User: How does a nanobody grip a surface where charged arginines and a glutamate sit beside aromatic and aliphatic patches? The target is a DUF5753 domain-containing protein from Pseudonocardiaceae.

Target sequence: MSVWVRLGVLDKVRAVLGAVPIVNPSGHHFGRPFITAYQLAIKLDAAYPDVADELKVEIGGSGVGKHNSLAQYLAGQLSRRISERGATYPVEGAFLSKELLTSLQYTAGDKQITGSLNGYDLSMFRLRA

Starting nanobody: QVQLVESGGGVVQPGRSLRLSCAASGFTSGIFIMGWYRQAPGKQRELVASILTLDDDTNYADSVKGRFTISRDNSKNTMYLQMNSLKPEDTAVYYCAKEPPAFFPRGYRYWGQGTQVTVSS

Modelled complex:
Amino acid sequence: MSVWVRLGVLDKVRAVLGAVPIVNPSGHHFGRPFITAYQLAIKLDAAYPDVADELKVEIGGSGVGKHNSLAQYLAGQLSRRISERGATYPVEGAFLSKELLTSLQYTAGDKQITGSLNGYDLSMFRLRA
Amino acid sequence: QVQLVESGGGVVQPGRSLRLSCAASGFTSGIFIMGWYRQAPGKQRELVASILTLDDDTNYADSVKGRFTISRDNSKNTMYLQMNSLKPEDTAVYYCAKEPPAFFPRGYRYWGQGTQVTVSS
């Protein structure tokens, strides 16, 4: 049984995405904020550290390449399921364009994490309304 | 370069089983998704099953769920599709695929050459 199923990772992702602050309580005509795969990984690891621990990965950052990461895992799992299930899936995705953008820097507790786009658009996610 | 070679297709009677293999080469280690697709005459290519390498998480099309099983043997760089209780509507060319990495959504999918599966009524 995969970690995704055994640890209920989708439910944990939904909880994290549901806790992302909404500036306007009545909502905005753009809907909920999207967060990047790195923001999602940082928030998930803070709330549910068992997922990264069981997968034996770190959040990610400091170069793109062969290193496995929680951000890559979450983006892969979500992107695959969104593509296959479309409007019935409880999470939806978008891309942040790579144009004029080489990396994003994130705060994770006391750490700074740099996520390189490596010349590609960056996956973002939110709850489907 | 990544190369994918399918084998194990053939002609079988309804209710029988086949096991497809996808030999992979040119892989590097890491998180990636592999899958089986099929294309019947006059139809679009559709996903049958997929597997993510880190935790072997699987996903199946509703039409094959409970009958087909995707698996892999990392020591042999080989992915399998066990197809049980085959039906005439499973007749198609089956393709092995490697999906683009999660952070590269505009990357290209690698395809094998395809293997024919025919379930004769």
């Amino acid at each position: 049984m995969s970690v995704w199923v055994r640890l209920g990772v989708l439910d944990k992702v939904r909880a994290v995405l549901g806790a992302v602050p909404i500036v306007n309580p009545s909502g905005h005509h753009f809907g909920r904020p999207f967060i990047t795969a790195y923001q999602l990984a940082i928030k998930l690891d803070a709330a549910y550290p068992d997922v990264a621990d069981e997968l034996k990965v770190e959040i990610g950052g400091s170069g793109v390449g062969k290193h496995n990461s929680l951000a890559q895992y979450l983006a892969g799992q979500l992107s695959r399921r969104i593509s296959e299930r479309g409007a019935t899936y409880p999470v939806e995705g978008a891309f942040l364009s790579k144009e004029l953008l080489t990396s994003l820097q994130y705060t994770a507790g006391d750490k700074q994490i740099t996520g390189s786009l490596n010349g590609y658009d960056l996956s973002m996610f939110r709850l489907r309304a | 370069q990544v190369q994918l070679v399918e084998s194990g297709g053939g002609v079988v009677q309804p209710g029988r089983s086949l096991r497809l293999s996808c030999a992979a080469s040119g892989f590097t280690s890491g998180i990636f998704i592999m899958g089986w697709y099929r294309q019947a005459p006059g139809k679009q290519r559709e996903l049958v099953a997929s597997i993510l390498t880190l935790d072997d998480d699987t996903n199946y099309a509703d039409s094959v769920k409970g009958r087909f099983t995707i698996s892999r043997d990392n020591s042999k760089n080989t992915m399998y599709l066990q197809m049980n209780s085959l039906k005439p509507e499973d007749t198609a060319v089956y393709y092995c695929a490697k999906e683009p990495p999660a952070f590269f959504p505009r990357g290209y999918r690698y395809w094998g050459q395809g293997t024919q599966v025919t379930v004769s009524s």

Reply: It has to supply partners for the polar groups it buries while fitting nonpolar side chains against the rest. At the start, CDR1 and CDR2 lie along the target helix bearing Tyr73, Gln77 and Arg80, CDR2 also meets the target's N-terminus, and CDR3 reaches toward target Tyr38 and Leu122. All structures and binding effects here come from computation, not experiment. Numbering is sequential along each chain, without an antibody scheme, and each mutant is made from and compared with the working design, the best so far.

User: Does the nanobody swap D57P improve binding?

Reply: No, it is a large predicted regression. Asp57 in CDR2 forms salt bridges with target Arg80 and Arg81, hydrogen-bonds to Ser2 and Gln77, and rests against Trp4, while its backbone also bonds to Arg80. Proline removes the charge and constrains the loop, and the mutant cannot be placed reliably on the target.

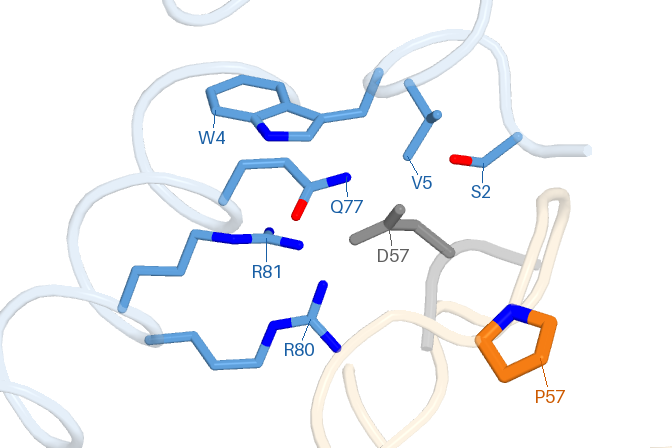
D57P is overlaid on the earlier pose near target Ser2, Gln77, Arg80 and Arg81, with the old side chain gray, the new one orange and target residues blue. In every panel, a dashed line is a polar contact in that particular model; the discussion ignores those that don't recur across predictions.

User: Is D57L a stronger binder than the working design?

Reply: No, it is predicted to be far weaker, with no dependable pose. Leucine resembles aspartate in shape and spares the backbone proline's constraint, so the missing polar chemistry is the likely cause.

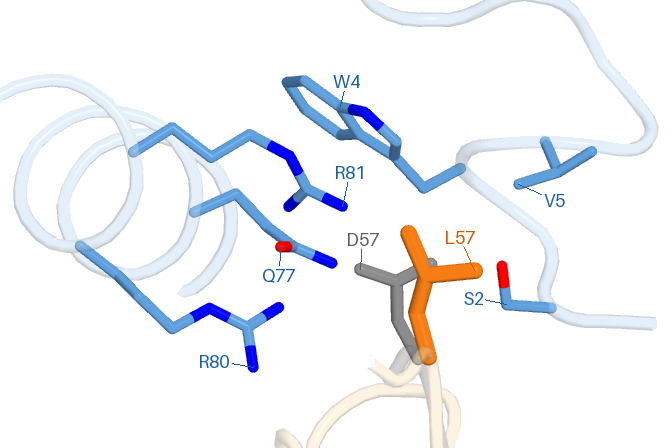
D57L is overlaid on the earlier pose beside target Trp4, Gln77, Arg80 and Arg81.

User: Does D57I give better affinity?

Reply: No, much poorer predicted affinity, and again no clear binding mode. Isoleucine's hydrocarbon side chain can neither pair with the target's arginines nor accept hydrogen bonds.

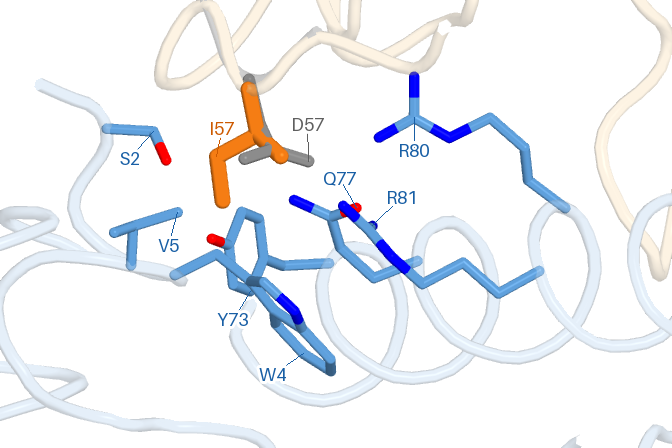
D57I is overlaid on the earlier pose among target Trp4, Tyr73, Gln77 and Arg80.

User: Is D57E an improvement?

Reply: No, computed binding falls sharply and the placement is uncertain. Glutamate keeps the charge but adds a methylene. Taken together, these swaps suggest that the site needs a carboxylate at aspartate's reach.

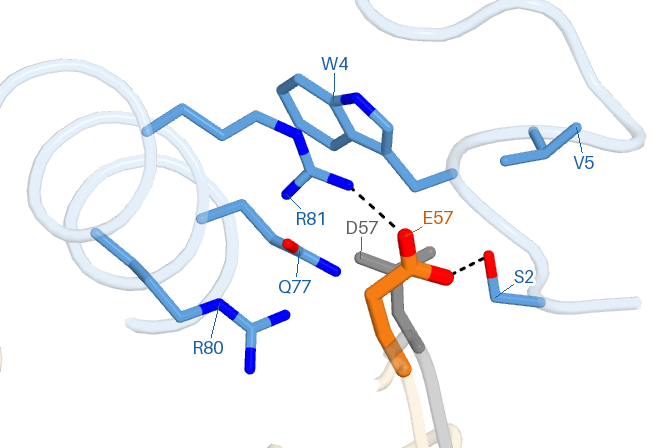
D57E is shown with target Ser2, Gln77, Arg80 and Arg81.

User: Does I51D bind more strongly?

Reply: No, it is modelled as weaker, without a trustworthy pose. Ile51 in CDR2 only grazes target Arg80, so direct contacts explain little. This position usually faces the nanobody's core, where a charge could unsettle the loop's base.

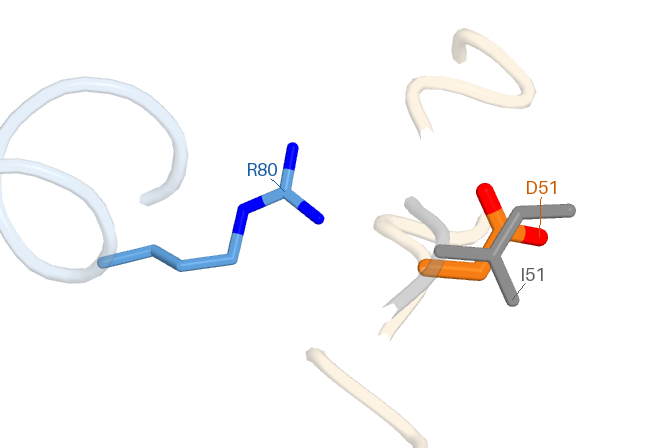
I51D is shown near target Arg80.

User: Does I33P raise affinity?

Reply: No, expected affinity is far poorer. Ile33 in CDR1 lies against target Gly76 and Arg80, whereas the mutant has no convincing placement. Proline probably sacrifices that packing and may distort the backbone too.

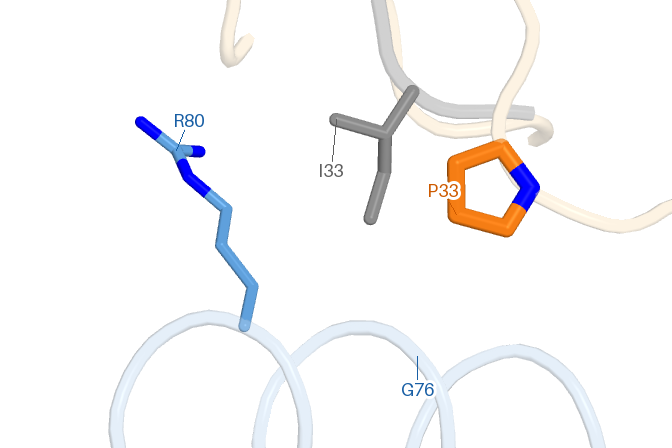
I33P is shown beside target Gly76 and Arg80.

User: Does I31M improve binding?

Reply: No, predicted binding is neither better nor worse. Like isoleucine, methionine at this CDR1 position touches target Asn68, Gln72 and Tyr73 and keeps a backbone hydrogen bond to Asn68. Binder Ser50 loses its bond to target Glu84 without evident net cost. The starting sequence remains the working design.

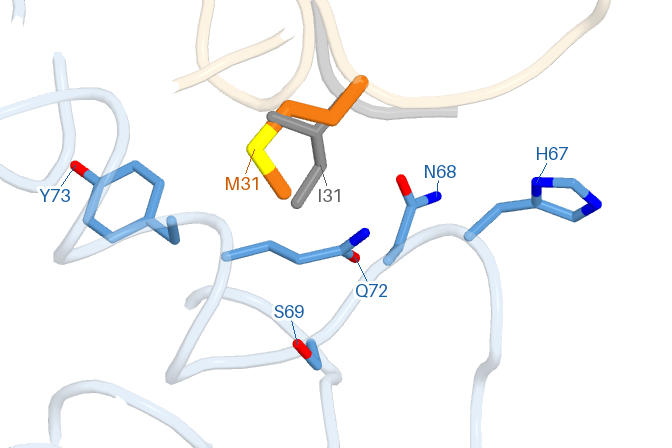
I31M is shown with target Asn68, Gln72 and Tyr73.

User: Is P101V a stronger binder?

Reply: Yes, it is predicted to be stronger. Pro101 in CDR3 makes no consistent contact, but valine packs against target Gly76 and hydrogen-bonds through its backbone to Gln72. Replacing proline frees a backbone NH, and glycine leaves room on the helix for a compact side chain. These gains plausibly outweigh the loss of binder Ile31's backbone bond to target Asn68. Val101 joins the working design.

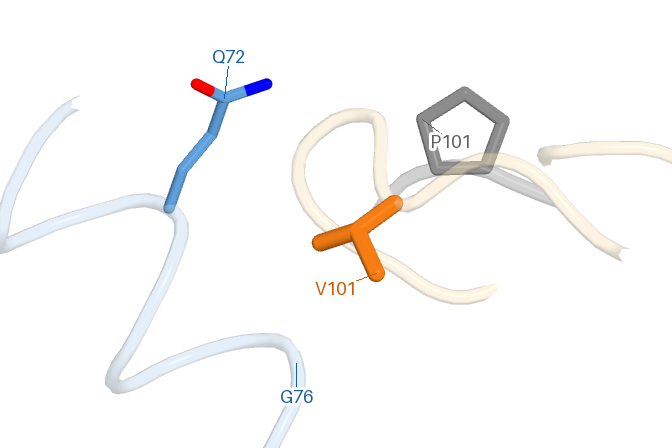
P101V is shown beside target Gln72 and Gly76.

User: Does L52M give better affinity than that design has?

Reply: No, computed affinity is about equal. Both side chains at this CDR2 position cover target Tyr73, Gly76 and Gln77, so methionine seems to offer nothing new and is not adopted.

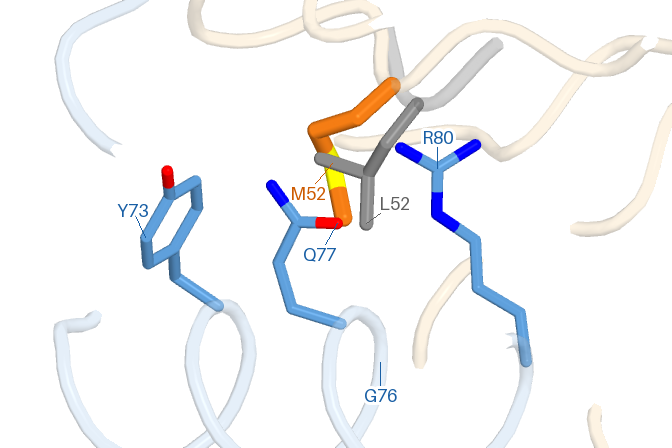
L52M is shown against target Tyr73, Gly76 and Gln77.

User: Is L54Y an improvement?

Reply: No, the prediction is a large regression. Leu54 in CDR2 nestles against the target's Leu55 and Tyr73, while the mutant has no reliable pose. A bulky, rigid ring with a polar tip may not fit this hydrophobic patch.

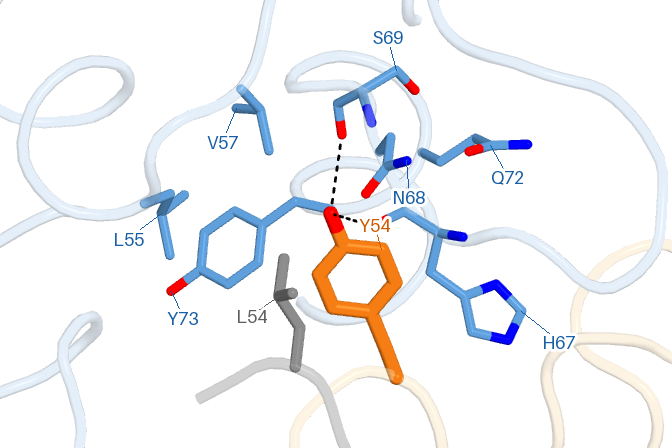
L54Y is shown near target Leu55, Val57 and Tyr73.

User: Does D55S bind more strongly?

Reply: No, it is modelled as far weaker. Asp55 in CDR2 hydrogen-bonds to target Tyr73 and to the backbone of Val3 and Trp4. Those last residues begin a helix, where exposed NH groups welcome a negative charge. Short, neutral serine probably cannot cap it as well, and no clear pose emerges.

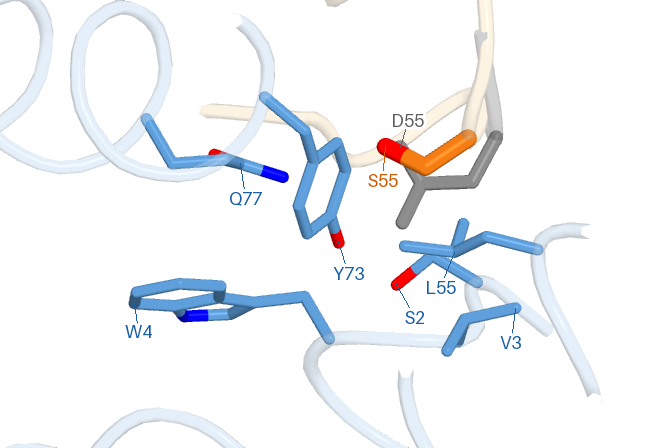
D55S is overlaid on the earlier pose by target Val3, Trp4 and Tyr73.

User: Does F103G raise affinity?

Reply: No, predicted affinity is about the same. Phe103 in CDR3 contacts target Tyr38, Ala71 and Gln72, whereas glycine merely brushes the stretch from Tyr120 to Ser123. Binder Ile31 regains its backbone bond to target Asn68, which may compensate, or the ring may contribute little. The swap is not kept.

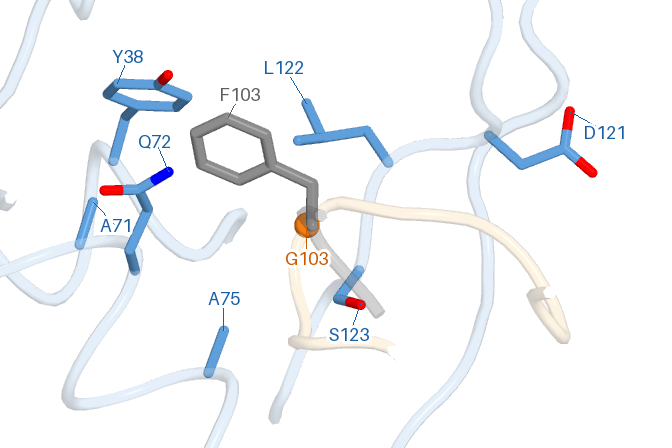
F103G is shown with target Tyr38, Ala71, Gln72 and Leu122.

User: Does R106Y improve binding?

Reply: No, it is a computed regression. Neither residue at this CDR3 position holds a steady contact with the target, and binder Phe104 even gains packing against target Phe95. The contacts do not explain the result.

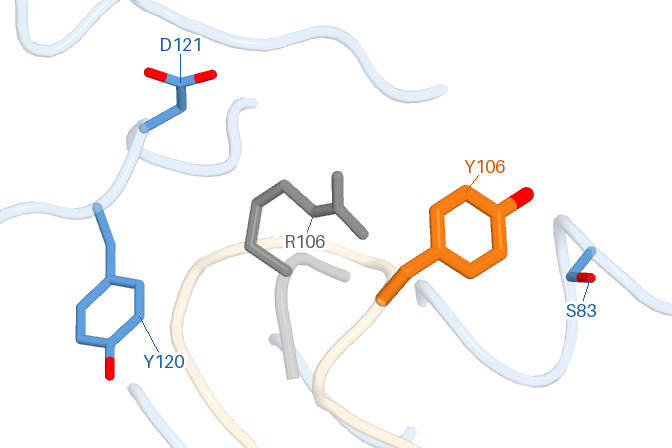
R106Y is shown with target Ser83, Tyr120 and Asp121.

User: Is A102T a stronger binder?

Reply: No, it is expected to be weaker. Ala102 in CDR3 rests on target Tyr120, but threonine makes no lasting contact, and binder Leu52 loses touch with target Gly76. The branched side chain may shift how the loops sit.

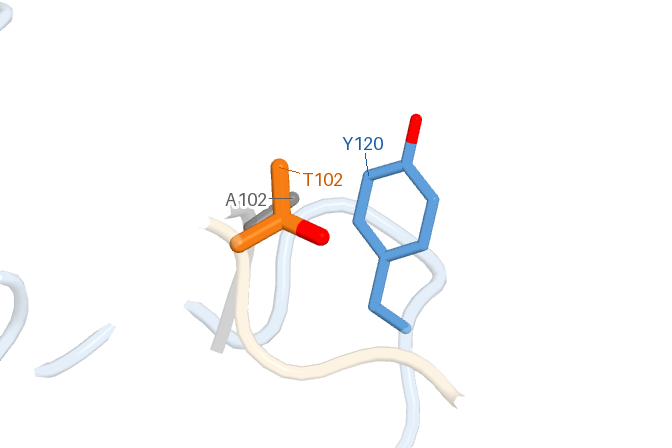
A102T is shown near target Tyr120.

User: Does L52I give better affinity?

Reply: Yes, better predicted affinity. Isoleucine keeps leucine's contacts with target Tyr73, Gly76 and Gln77 and adds Arg80, while binder Leu54 now reaches target Val57. Since methionine makes no difference here, branching close to the backbone may give the closer fit. Ile52 joins Val101 in the working design.

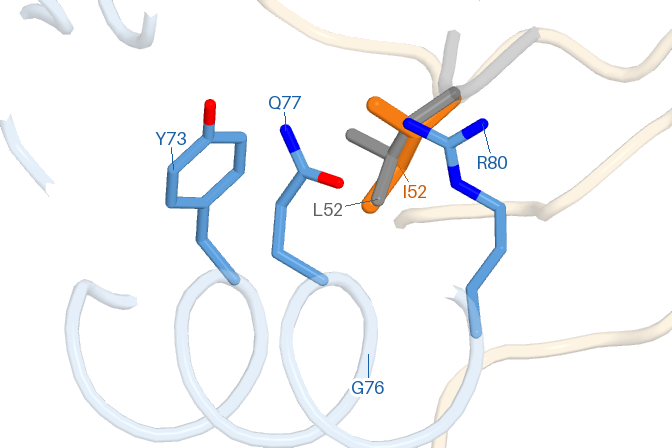
L52I is shown against target Tyr73, Gly76, Gln77 and Arg80.

User: Are A102S, F103V and P105F together an improvement?

Reply: Yes, these CDR3 swaps improve modelled binding. Val103 retains phenylalanine's packing with target Tyr38, Ala71, Gln72 and Leu122, adds Ala37, and hydrogen-bonds through its backbone to Ser123, including to that residue's backbone. Binder Ser102 gives up alanine's contact with target Tyr120 and only skims Gln72 and Ala75. Binder Phe105, like the proline before it, makes just glancing contact, while neighbouring Phe104 gains target Ser116. The loop may settle closer to the target's strand, but no single swap can take the credit. All three are carried forward.

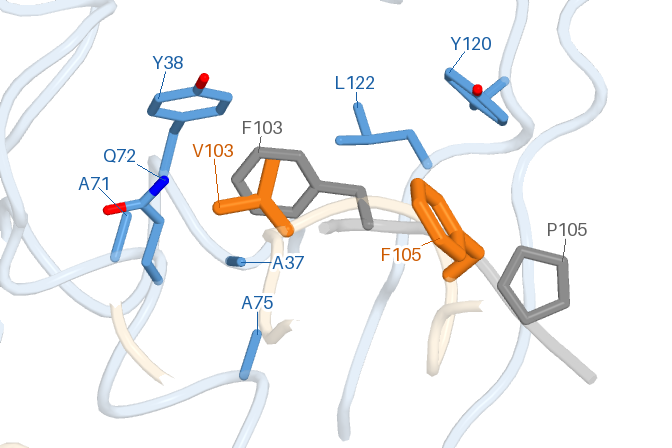
F103V and P105F are shown with target Ala37, Tyr38, Gln72, Tyr120 and Leu122.

User: Does D55E bind more strongly?

Reply: No, it is predicted to be weaker. Glutamate reproduces aspartate's contacts, including the hydrogen bonds to target Val3, Trp4 and Tyr73, but binder Thr58 loses its backbone bond to target Arg81. Accommodating the longer side chain may displace CDR2. The penalty is smaller than for serine, which suggests that the carboxylate matters most and its length next.

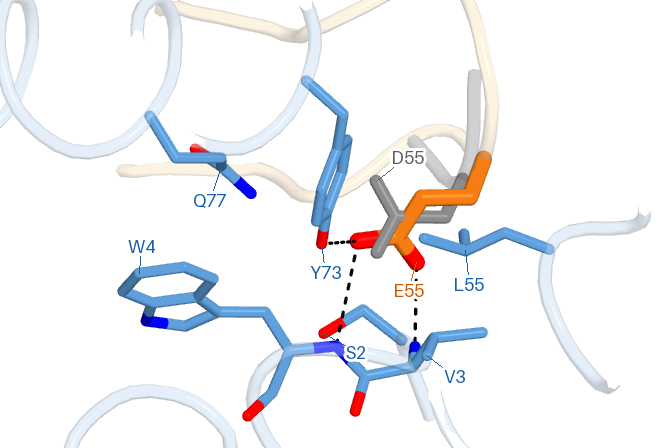
D55E is shown by target Ser2, Val3, Trp4 and Tyr73.

User: Does I33Q raise affinity?

Reply: No, computed affinity is poorer. Glutamine still lies against target Arg80 but loses Gly76. As with proline here, the result suggests that isoleucine's nonpolar bulk suits this face of the helix better.

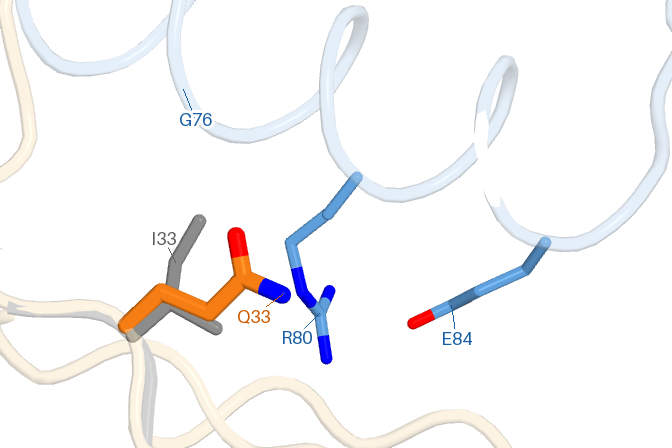
I33Q is shown with target Gly76, Arg80 and Glu84.

User: Which design is best overall?

Reply: The one carrying L52I, P101V, A102S, F103V and P105F, which is predicted to bind far better than the start and has a confidently modelled interface.

Final nanobody: QVQLVESGGGVVQPGRSLRLSCAASGFTSGIFIMGWYRQAPGKQRELVASIITLDDDTNYADSVKGRFTISRDNSKNTMYLQMNSLKPEDTAVYYCAKEPVSVFFRGYRYWGQGTQVTVSS

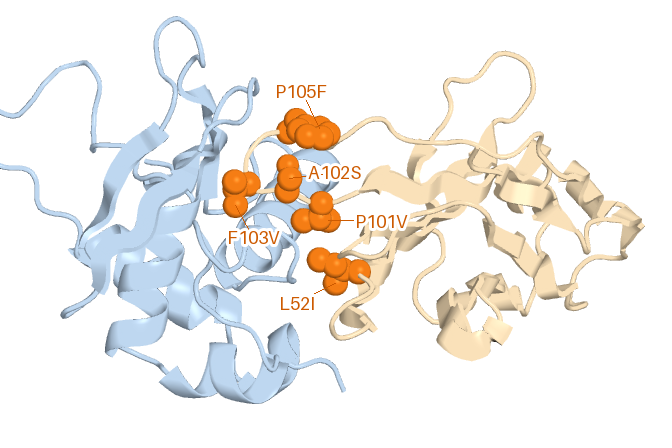
The final complex shows the target in pale blue and the binder in pale orange, with side chains that differ from the start as orange spheres.

User: What does this target want from a binder?

Reply: The predictions favor short acidic anchors in CDR2: Asp55 at the start of the target's N-terminal helix, and Asp57 against target Arg80 and Arg81. Around them they favor aliphatic side chains, with binder Ile33, Ile52, Leu54 and Val101 covering the target helix from Gln72 to Arg80. Further along CDR3, the favored combination puts compact Val103 by target Tyr38 with its backbone bonded to Ser123, and spreads binder Phe104 over the target segment from Ser116 to Leu122.

Methionine appears tolerated at binder positions 31 and 52. The predictions argue against neutralizing or lengthening either aspartate, placing aspartate at 51, proline or glutamine at 33, threonine at 102, or tyrosine at 54 or 106.